Q: What is the target?

A: It is a MerR family transcriptional regulator from Lactobacillaceae, possibly just one domain of the protein. The binder is a 93-residue helical minibinder. All structures and binding effects here are computed predictions, and none is measured.

Q: The target sequence is: MLKISEMAKLADTTRRTLIFYDEKDVFKPARKTSTGYRYYTYDQLYDLMFIRGLRSLDIPLDKITVSYTHL

The starting binder is: MSEEEEELLKEFVEAYVEGAEKEAKKLKSKKERKEFKKKFKKILKSKAFKKFLKALAKVAAKDLTSKKERELFVRAVKSRPSKDVVILILFLV

Backbone model:
Amino acid sequence: MLKISEMAKLADTTRRTLIFYDEKDVFKPARKTSTGYRYYTYDQLYDLMFIRGLRSLDIPLDKITVSYTHL
Amino acid sequence: MSEEEEELLKEFVEAYVEGAEKEAKKLKSKKERKEFKKKFKKILKSKAFKKFLKALAKVAAKDLTSKKERELFVRAVKSRPSKDVVILILFLV
Repeated sequence: MLKISEMAKLADTTRRTLIFYDEKDVFKPARKTSTGYRYYTYDQLYDLMFIRGLRSLDIPLDKITVSYTHL
Repeated sequence: MSEEEEELLKEFVEAYVEGAEKEAKKLKSKKERKEFKKKFKKILKSKAFKKFLKALAKVAAKDLTSKKERELFVRAVKSRPSKDVVILILFLV
């Protein structure tokens, strides 16, 4: 699994963005430890890169979230 | 771009083509399938999609240092295209 810092680096984003996505229920870590550490899978790395690709085309985050959960 | 990146990019393009073909077969009419394939071909030619696939290939070839991590990520990329093709067509065409 990937730590939040590794995930952010690989997806060319920030820990702050990933925490924001978790708090807004847009993109949640696969595991959160009892002490609050966030871990992501390699499937999620792909998913995040896909979401960021859509964001770069100005597709609203909430629209991406709805489509991802209903398709 | 390195030789490994180019090979992975080709593999990822092929995975998306296969995913698109699989999703097109689910459509009822020949007209719907033809239109779906046209939309997908437009996506394949776009700068945004090419940039996305190149970023995936870079992560797989260069940023992931472990062979096992690379294999897990490549498997992840290859398992997604059927669903993600539908999403792309929904938003981009």

Where do they meet?

A: On a mostly helical face of the target. Its Y42, Y46, M49 and F50 offer aromatic and nonpolar surface, bordered by acidic D43 and D47, and the site extends toward L57, I59 and L71. Binder helices 3 to 5 supply most contacts. Each variant is compared with the baseline, the best design so far, and its mutations carry forward only if it improves on that baseline.

Q: What happens with binder mutations Y16->W, V59->T and L72->K?

A: Predicted binding is much weaker. In helix 1, Y16 hydrogen-bonds to target Y46, while tryptophan only grazes it. T59 in helix 3 still meets target M49, though with a more polar side chain, and K72 in helix 4 gives up leucine's packing against target Y42. Any of these could contribute.

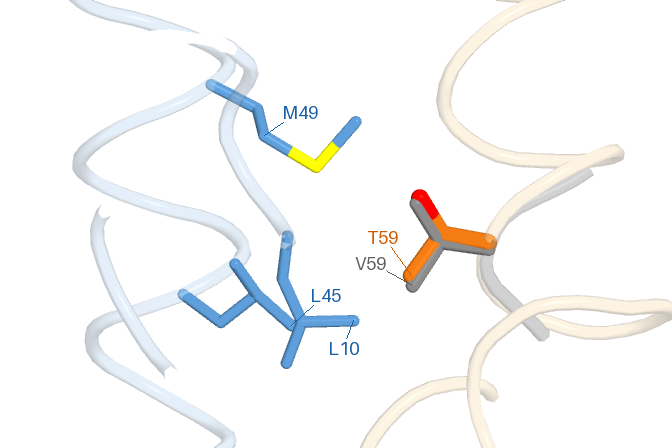
Binder V59->T near target L10, L45 and M49, with the old side chain gray, the new one orange and target residues blue. In every panel, a dashed line is a polar contact in that particular model; the text follows the consensus of the predictions, so the two can differ.

Q: What about A48->F in helix 3, with L90->Y and F91->L in helix 5?

A: Predicted binding is improved, and this becomes the baseline. A48 reaches only target L57, whereas phenylalanine also covers G53 and L54. Y90 gains a contact with target S67. L91 keeps target I59 and K63, exchanging S67 for nonpolar L54 and I64. Fuller hydrophobic coverage is a plausible explanation, but the credit cannot be divided.

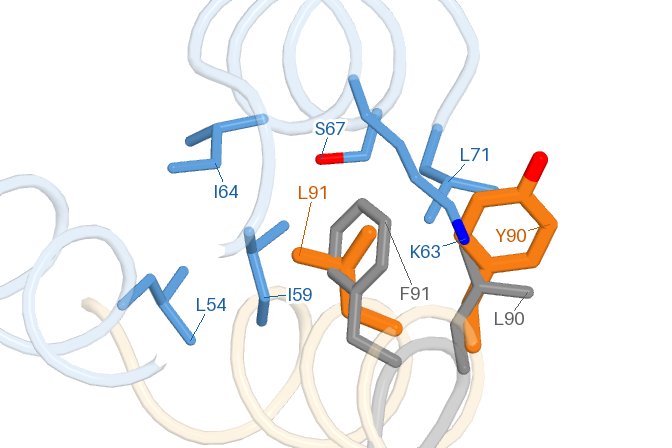
Binder F91->L and L90->Y with target L54, I59, K63, I64, S67 and L71.

Q: And E3->K, L72->E and D84->L?

A: Predicted binding is stronger, so all three carry forward into a new baseline. In helix 5, D84 hydrogen-bonds to target Y46. Leucine gives that up but lies against target Y46, F50 and now Y68, an aromatic cluster that probably suits it better than a charge. The backbone of binder V77 gains a bond to target Y46. E72 still rests on target Y42, and position 3 has no lasting contact either way.

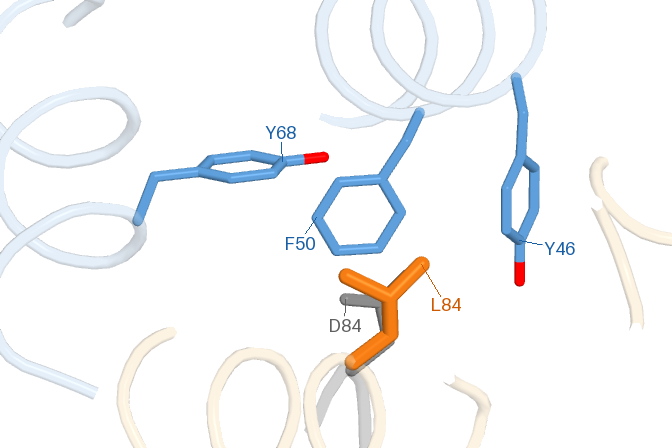
Binder D84->L among target Y46, F50 and Y68.

Q: How do F36->L, F48->A and P81->A fare?

A: They greatly reduce predicted binding. A48 loses target G53 and L54, and the bonds from the binder's V77 backbone to target Y46 and from R80 to the target D43 backbone disappear. Position 36 in helix 2 is off the interface, and A81 in helix 5 only brushes target Y46, so these two might act through the binder's own structure.

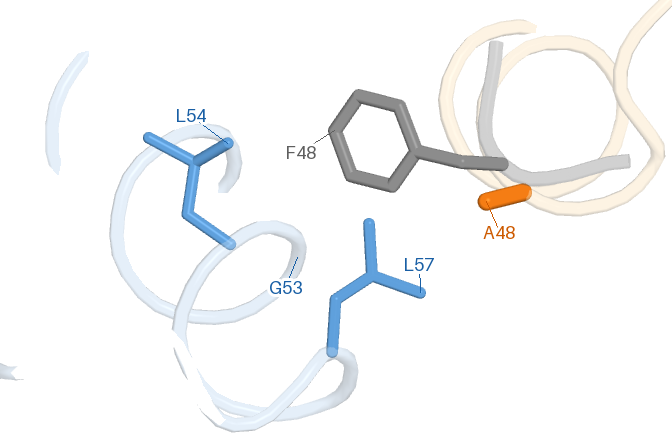
Binder F48->A beside target G53, L54 and L57.

Q: What do Y16->H, F48->A and S79->R do?

A: Predicted binding is reduced. Histidine preserves the hydrogen bond to target Y46, while A48 again covers less surface. In helix 4, S79 hardly reaches target D43, and arginine forms a salt bridge with it. However, binder R80 loses its own bonds to D43, so the new bridge may simply replace an existing one.

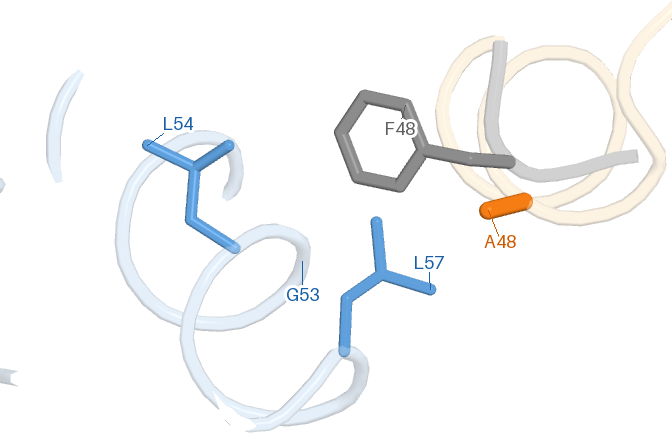
Binder F48->A with target G53, L54 and L57.

Q: And F12->I, S79->R and L84->H?

A: This variant has weaker predicted binding. R79 again pairs with target D43. H84 hydrogen-bonds to target Y46, D47 and Y68, but lacks leucine's packing against Y68. Burying a polar group costs its bonds to water, which the new bonds may not repay. Position 12 in helix 1 stays off the interface.

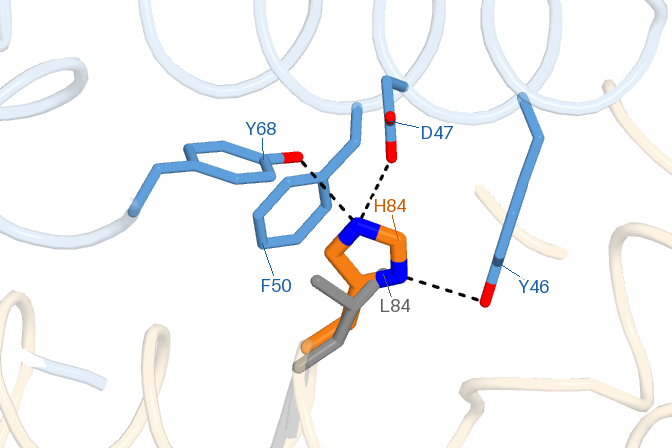
Binder L84->H with target Y46, D47, F50 and Y68.

Q: What comes of F48->W, A76->H and L91->Q?

A: A large reduction in predicted binding. Tryptophan adds hydrogen bonds to target S56 and the G53 backbone but leaves L54. In helix 4, H76 keeps target D43 and loses Y42. Q91 retains only target K63, abandoning I59 and I64, probably because an amide is a poor match for those nonpolar side chains.

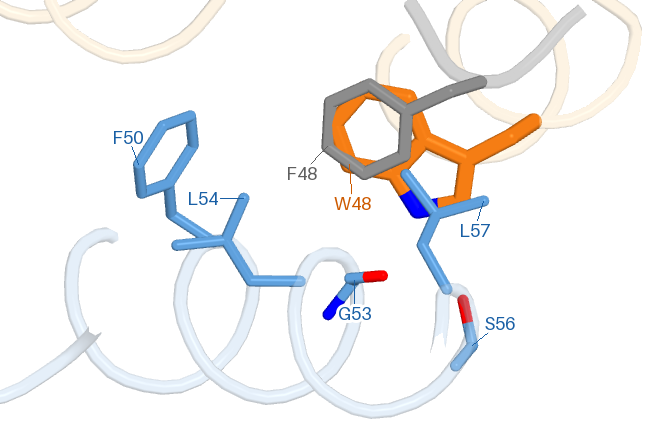
Binder F48->W near target F50, G53, L54, S56 and L57.

Q: What about V59->Q, A76->L and I87->Y?

A: Predicted binding is far weaker, and the complex cannot be modelled reliably, so the new contacts are unknown. In the baseline, V59 meets target M49, A76 sits against target Y42 and D43, and I87 in helix 5 lies among target F50, S67, Y68 and L71. Larger side chains may crowd these spots.

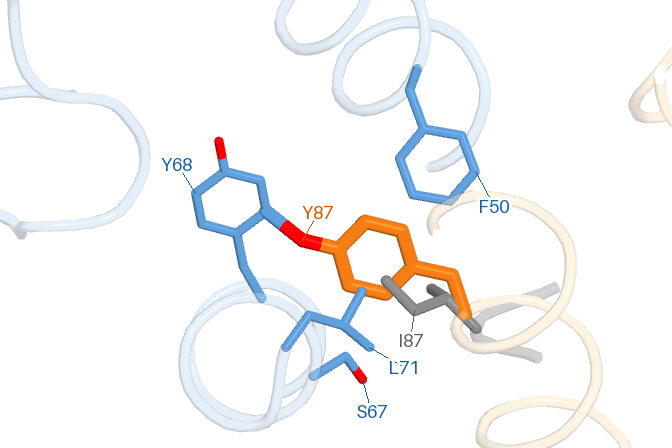
Binder I87->Y with target F50, S67, Y68 and L71.

Q: How about F52->L, R80->K and L91->F?

A: Predicted binding is sharply reduced. F52 in helix 3 spans target Y46, M49 and F50, but leucine reaches only F50. In the loop after helix 4, K80 keeps the salt bridges to target D43 and D47 without arginine's bond to the D43 backbone. F91 trades target I64 for S67. The shrunken central contact at 52 is a plausible cause, though it is not isolated.

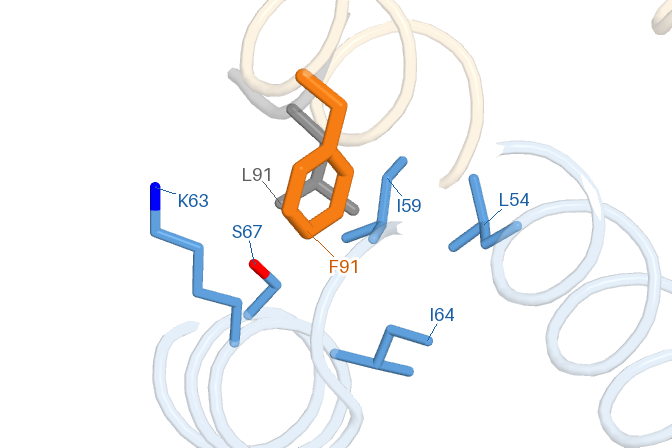
Binder L91->F near target L54, I59, K63, I64 and S67.

Q: And E69->Y, R80->H and I87->L?

A: Together they make predicted binding much weaker. In helix 4, tyrosine at 69 touches target Y42 but lacks glutamate's hydrogen bond to it. Histidine, shorter than arginine and mostly uncharged, loses the salt bridges to target D43 and D47. L87 keeps isoleucine's partners, so the missing polar bonds are the likelier explanation.

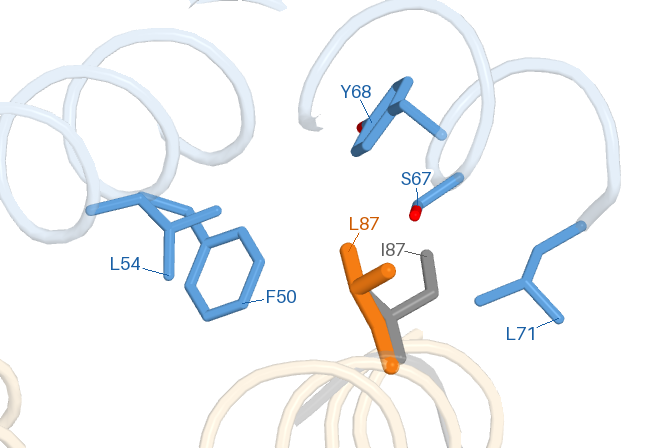
Binder I87->L among target F50, L54, S67, Y68 and L71.

Q: What happens with L56->M, E69->R and Y90->F?

A: Predicted binding is greatly reduced, which the mutated residues' contacts do not explain. M56 in helix 3 keeps target Y46 and M49, and F90 keeps target S67 and L71. R69 still bonds to target Y42 and adds a salt bridge to target E6. Binder L64 and F73 lose Y42, however, hinting at a disturbed fit there.

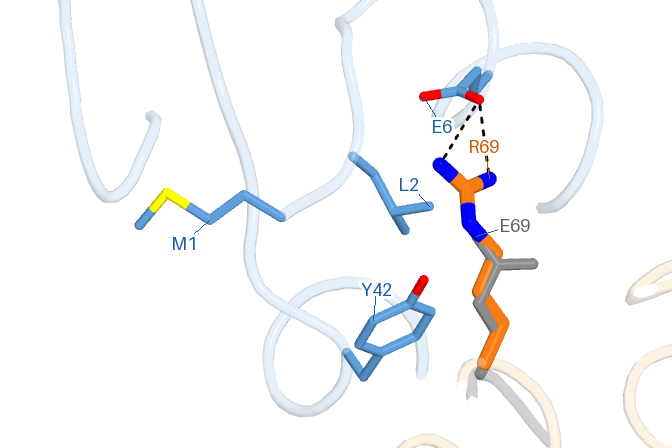
Binder E69->R near target M1, L2, E6 and Y42.

Q: What do Y16->F, E69->D and Y90->K give?

A: Far weaker predicted binding. Without a hydroxyl, F16 cannot hydrogen-bond to target Y46. The shorter D69 keeps its bond to target Y42, but K90 loses tyrosine's contacts with target S67 and L71. Binder K83 and L84 also lose contacts with target Y68, suggesting that helix 5 is less well seated.

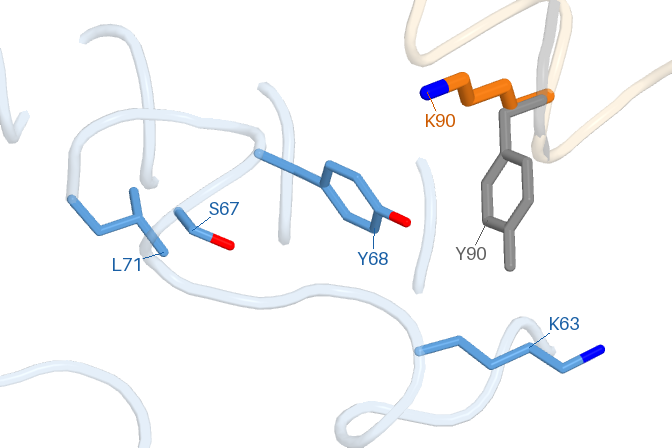
Binder Y90->K near target K63, S67, Y68 and L71.

Q: And F48->A, E72->L and L84->H?

A: Predicted binding is weaker. A48 gives up target G53 and L54, while L72 touches target Y42 just as glutamate does. H84 hydrogen-bonds to target Y46 and Y68 but again lacks the packing against Y68, and the binder's V77 backbone loses its bond to Y46. This fits a preference for leucine in that aromatic cluster.

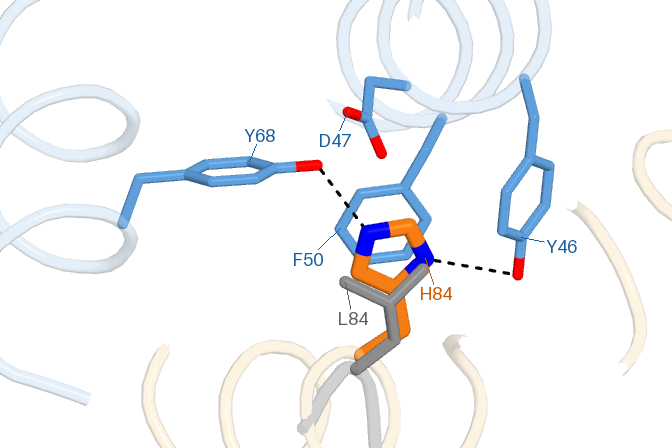
Binder L84->H beside target Y46, D47, F50 and Y68.

Q: How do F48->Y, E69->T and L91->K compare with the baseline?

A: They reduce predicted binding by a wide margin. Tyrosine at 48 keeps phenylalanine's partners, but T69 loses the hydrogen bond to target Y42. K91 leaves target I59, K63 and I64 and only skims S67, and neighboring binder Y90 loses its contacts too. A charge probably sits badly on this hydrophobic patch, especially beside the target's own lysine.

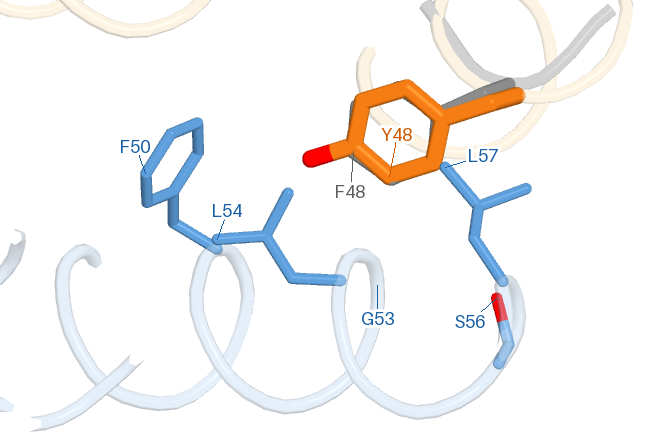
Binder F48->Y near target F50, G53, L54, S56 and L57.

Q: What about F48->A, E72->L and S82->G?

A: Predicted binding is essentially unchanged, so the baseline stays. A48 again touches only target L57, but binder L91 picks up target L54. L72 keeps target Y42, and position 82 in helix 5 makes no lasting contact. The ring at 48 therefore looks dispensable here. The same mutations at 48 and 72 reduce predicted binding when joined by L84->H, which points to the histidine, unless G82 is compensating.

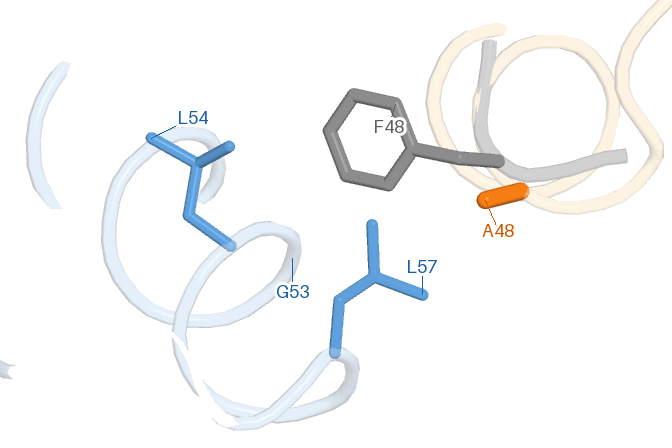
Binder F48->A alongside target G53, L54 and L57.

Q: And E69->V, I87->V and Y90->W?

A: Predicted binding is much reduced. Valine at 69 cannot hydrogen-bond to target Y42, and binder L64 loses that tyrosine as well. The smaller V87 no longer reaches target Y68. W90 adds target K63 to S67 and L71, apparently too little to offset the losses.

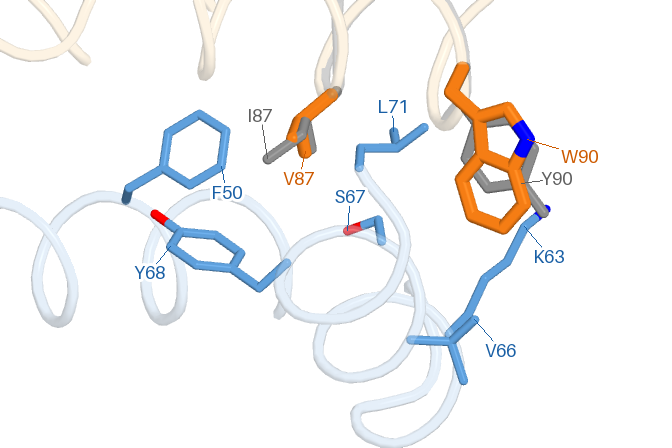
Binder I87->V and Y90->W with target F50, K63, V66, S67, Y68 and L71.

Q: What follows from F48->L, E69->N and F73->L?

A: Predicted binding is far weaker, with no dependable model of the complex. In the baseline, F48 covers target G53, L54 and L57, E69 bonds to target Y42, and F73 in helix 4 spans target Y42, L45 and Y46. Shrinking both rings while changing that polar contact may remove too much support.

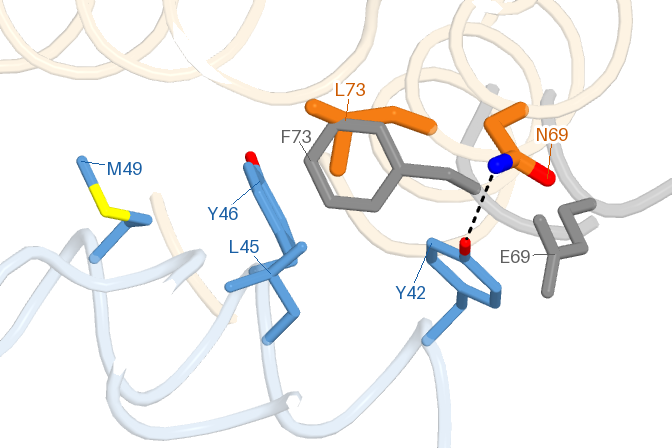
Binder F73->L and E69->N near target Y42, L45, Y46 and M49.

Q: How about A55->L, K83->L and L91->M?

A: This combination reduces predicted binding. In helix 3, leucine at 55 turns a marginal contact with target M49 into a steady one, and M91 keeps leucine's partners. In helix 5, L83 touches target L71 but lacks lysine's hydrogen bond to the target Y68 backbone. Binder R80 also loses its salt bridge to target D43. These polar losses may outweigh the added packing.

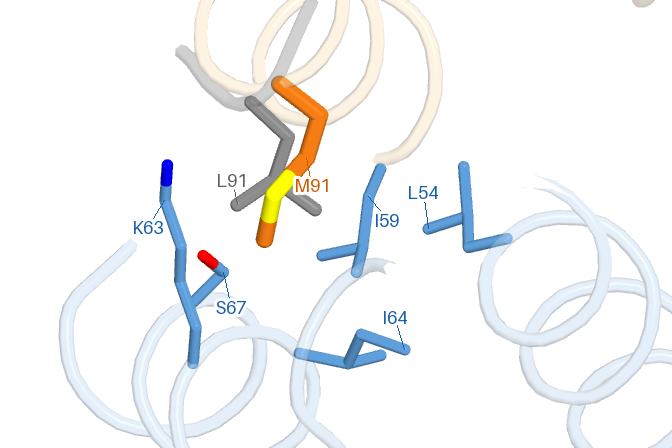
Binder L91->M with target L54, I59, K63, I64 and S67.

Q: And V77->L, L84->I and L91->R?

A: Predicted binding is greatly reduced, and the binder's placement is too uncertain to assign contacts. In the baseline, V77 in helix 4 and L84 both lie against target Y46, so changing their shapes could disturb that fit. Arginine also puts a charge where L91 meets target I59 and I64, echoing the lysine variant.

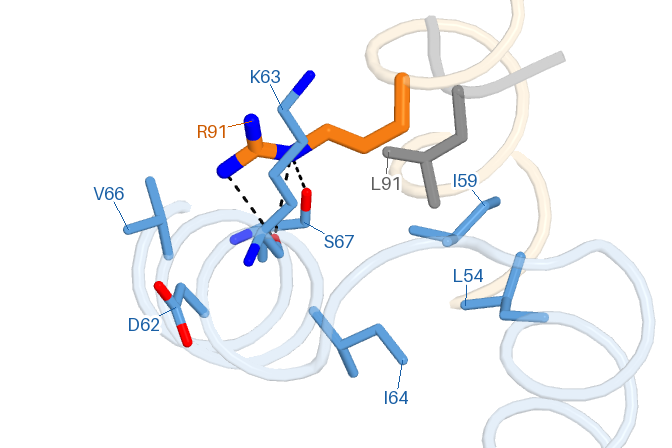
Binder L91->R near target L54, I59, D62, K63, I64, V66 and S67.

Q: Which design is best overall?

A: The one carrying E3->K, A48->F, L72->E, D84->L, L90->Y and F91->L. Its predicted binding is stronger than the starting binder's, and its interface is modelled with confidence.

Its sequence is: MSKEEEELLKEFVEAYVEGAEKEAKKLKSKKERKEFKKKFKKILKSKFFKKFLKALAKVAAKDLTSKKEREEFVRAVKSRPSKLVVILIYLLV

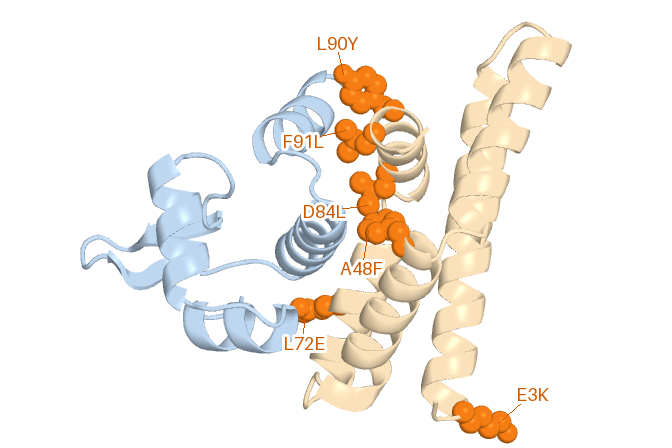
The final complex, with the target pale blue, the binder pale orange and side chains that differ from the start as orange spheres.

Q: What does this target want from a binder?

A: The predictions favor a broad nonpolar face edged with specific polar bonds, although the mutations come in groups and individual roles remain inferences. Binder F52 and F73 lay rings across the surface around target Y46, supported by L56 and V59 on target M49. L84 and I87 fit against target F50 and Y68, Y90 covers target S67 and L71, and L91 suits target I59 and I64. Phenylalanine at 48 adds coverage, but alanine can be tolerated.

For polar contacts, they favor binder Y16 bonding to target Y46, R80 pairing with target D43 and D47, K83 reaching the target Y68 backbone, and E69 bonding to target Y42. Every variant that replaces E69 has much weaker predicted binding, even when that bond survives.

They argue against polar or charged side chains at binder positions 84 and 91, lysine at 90, and shrinking the rings at 52 and 73. An extra hydrogen bond or salt bridge does not ensure stronger predicted binding, particularly when existing contacts are lost along the way.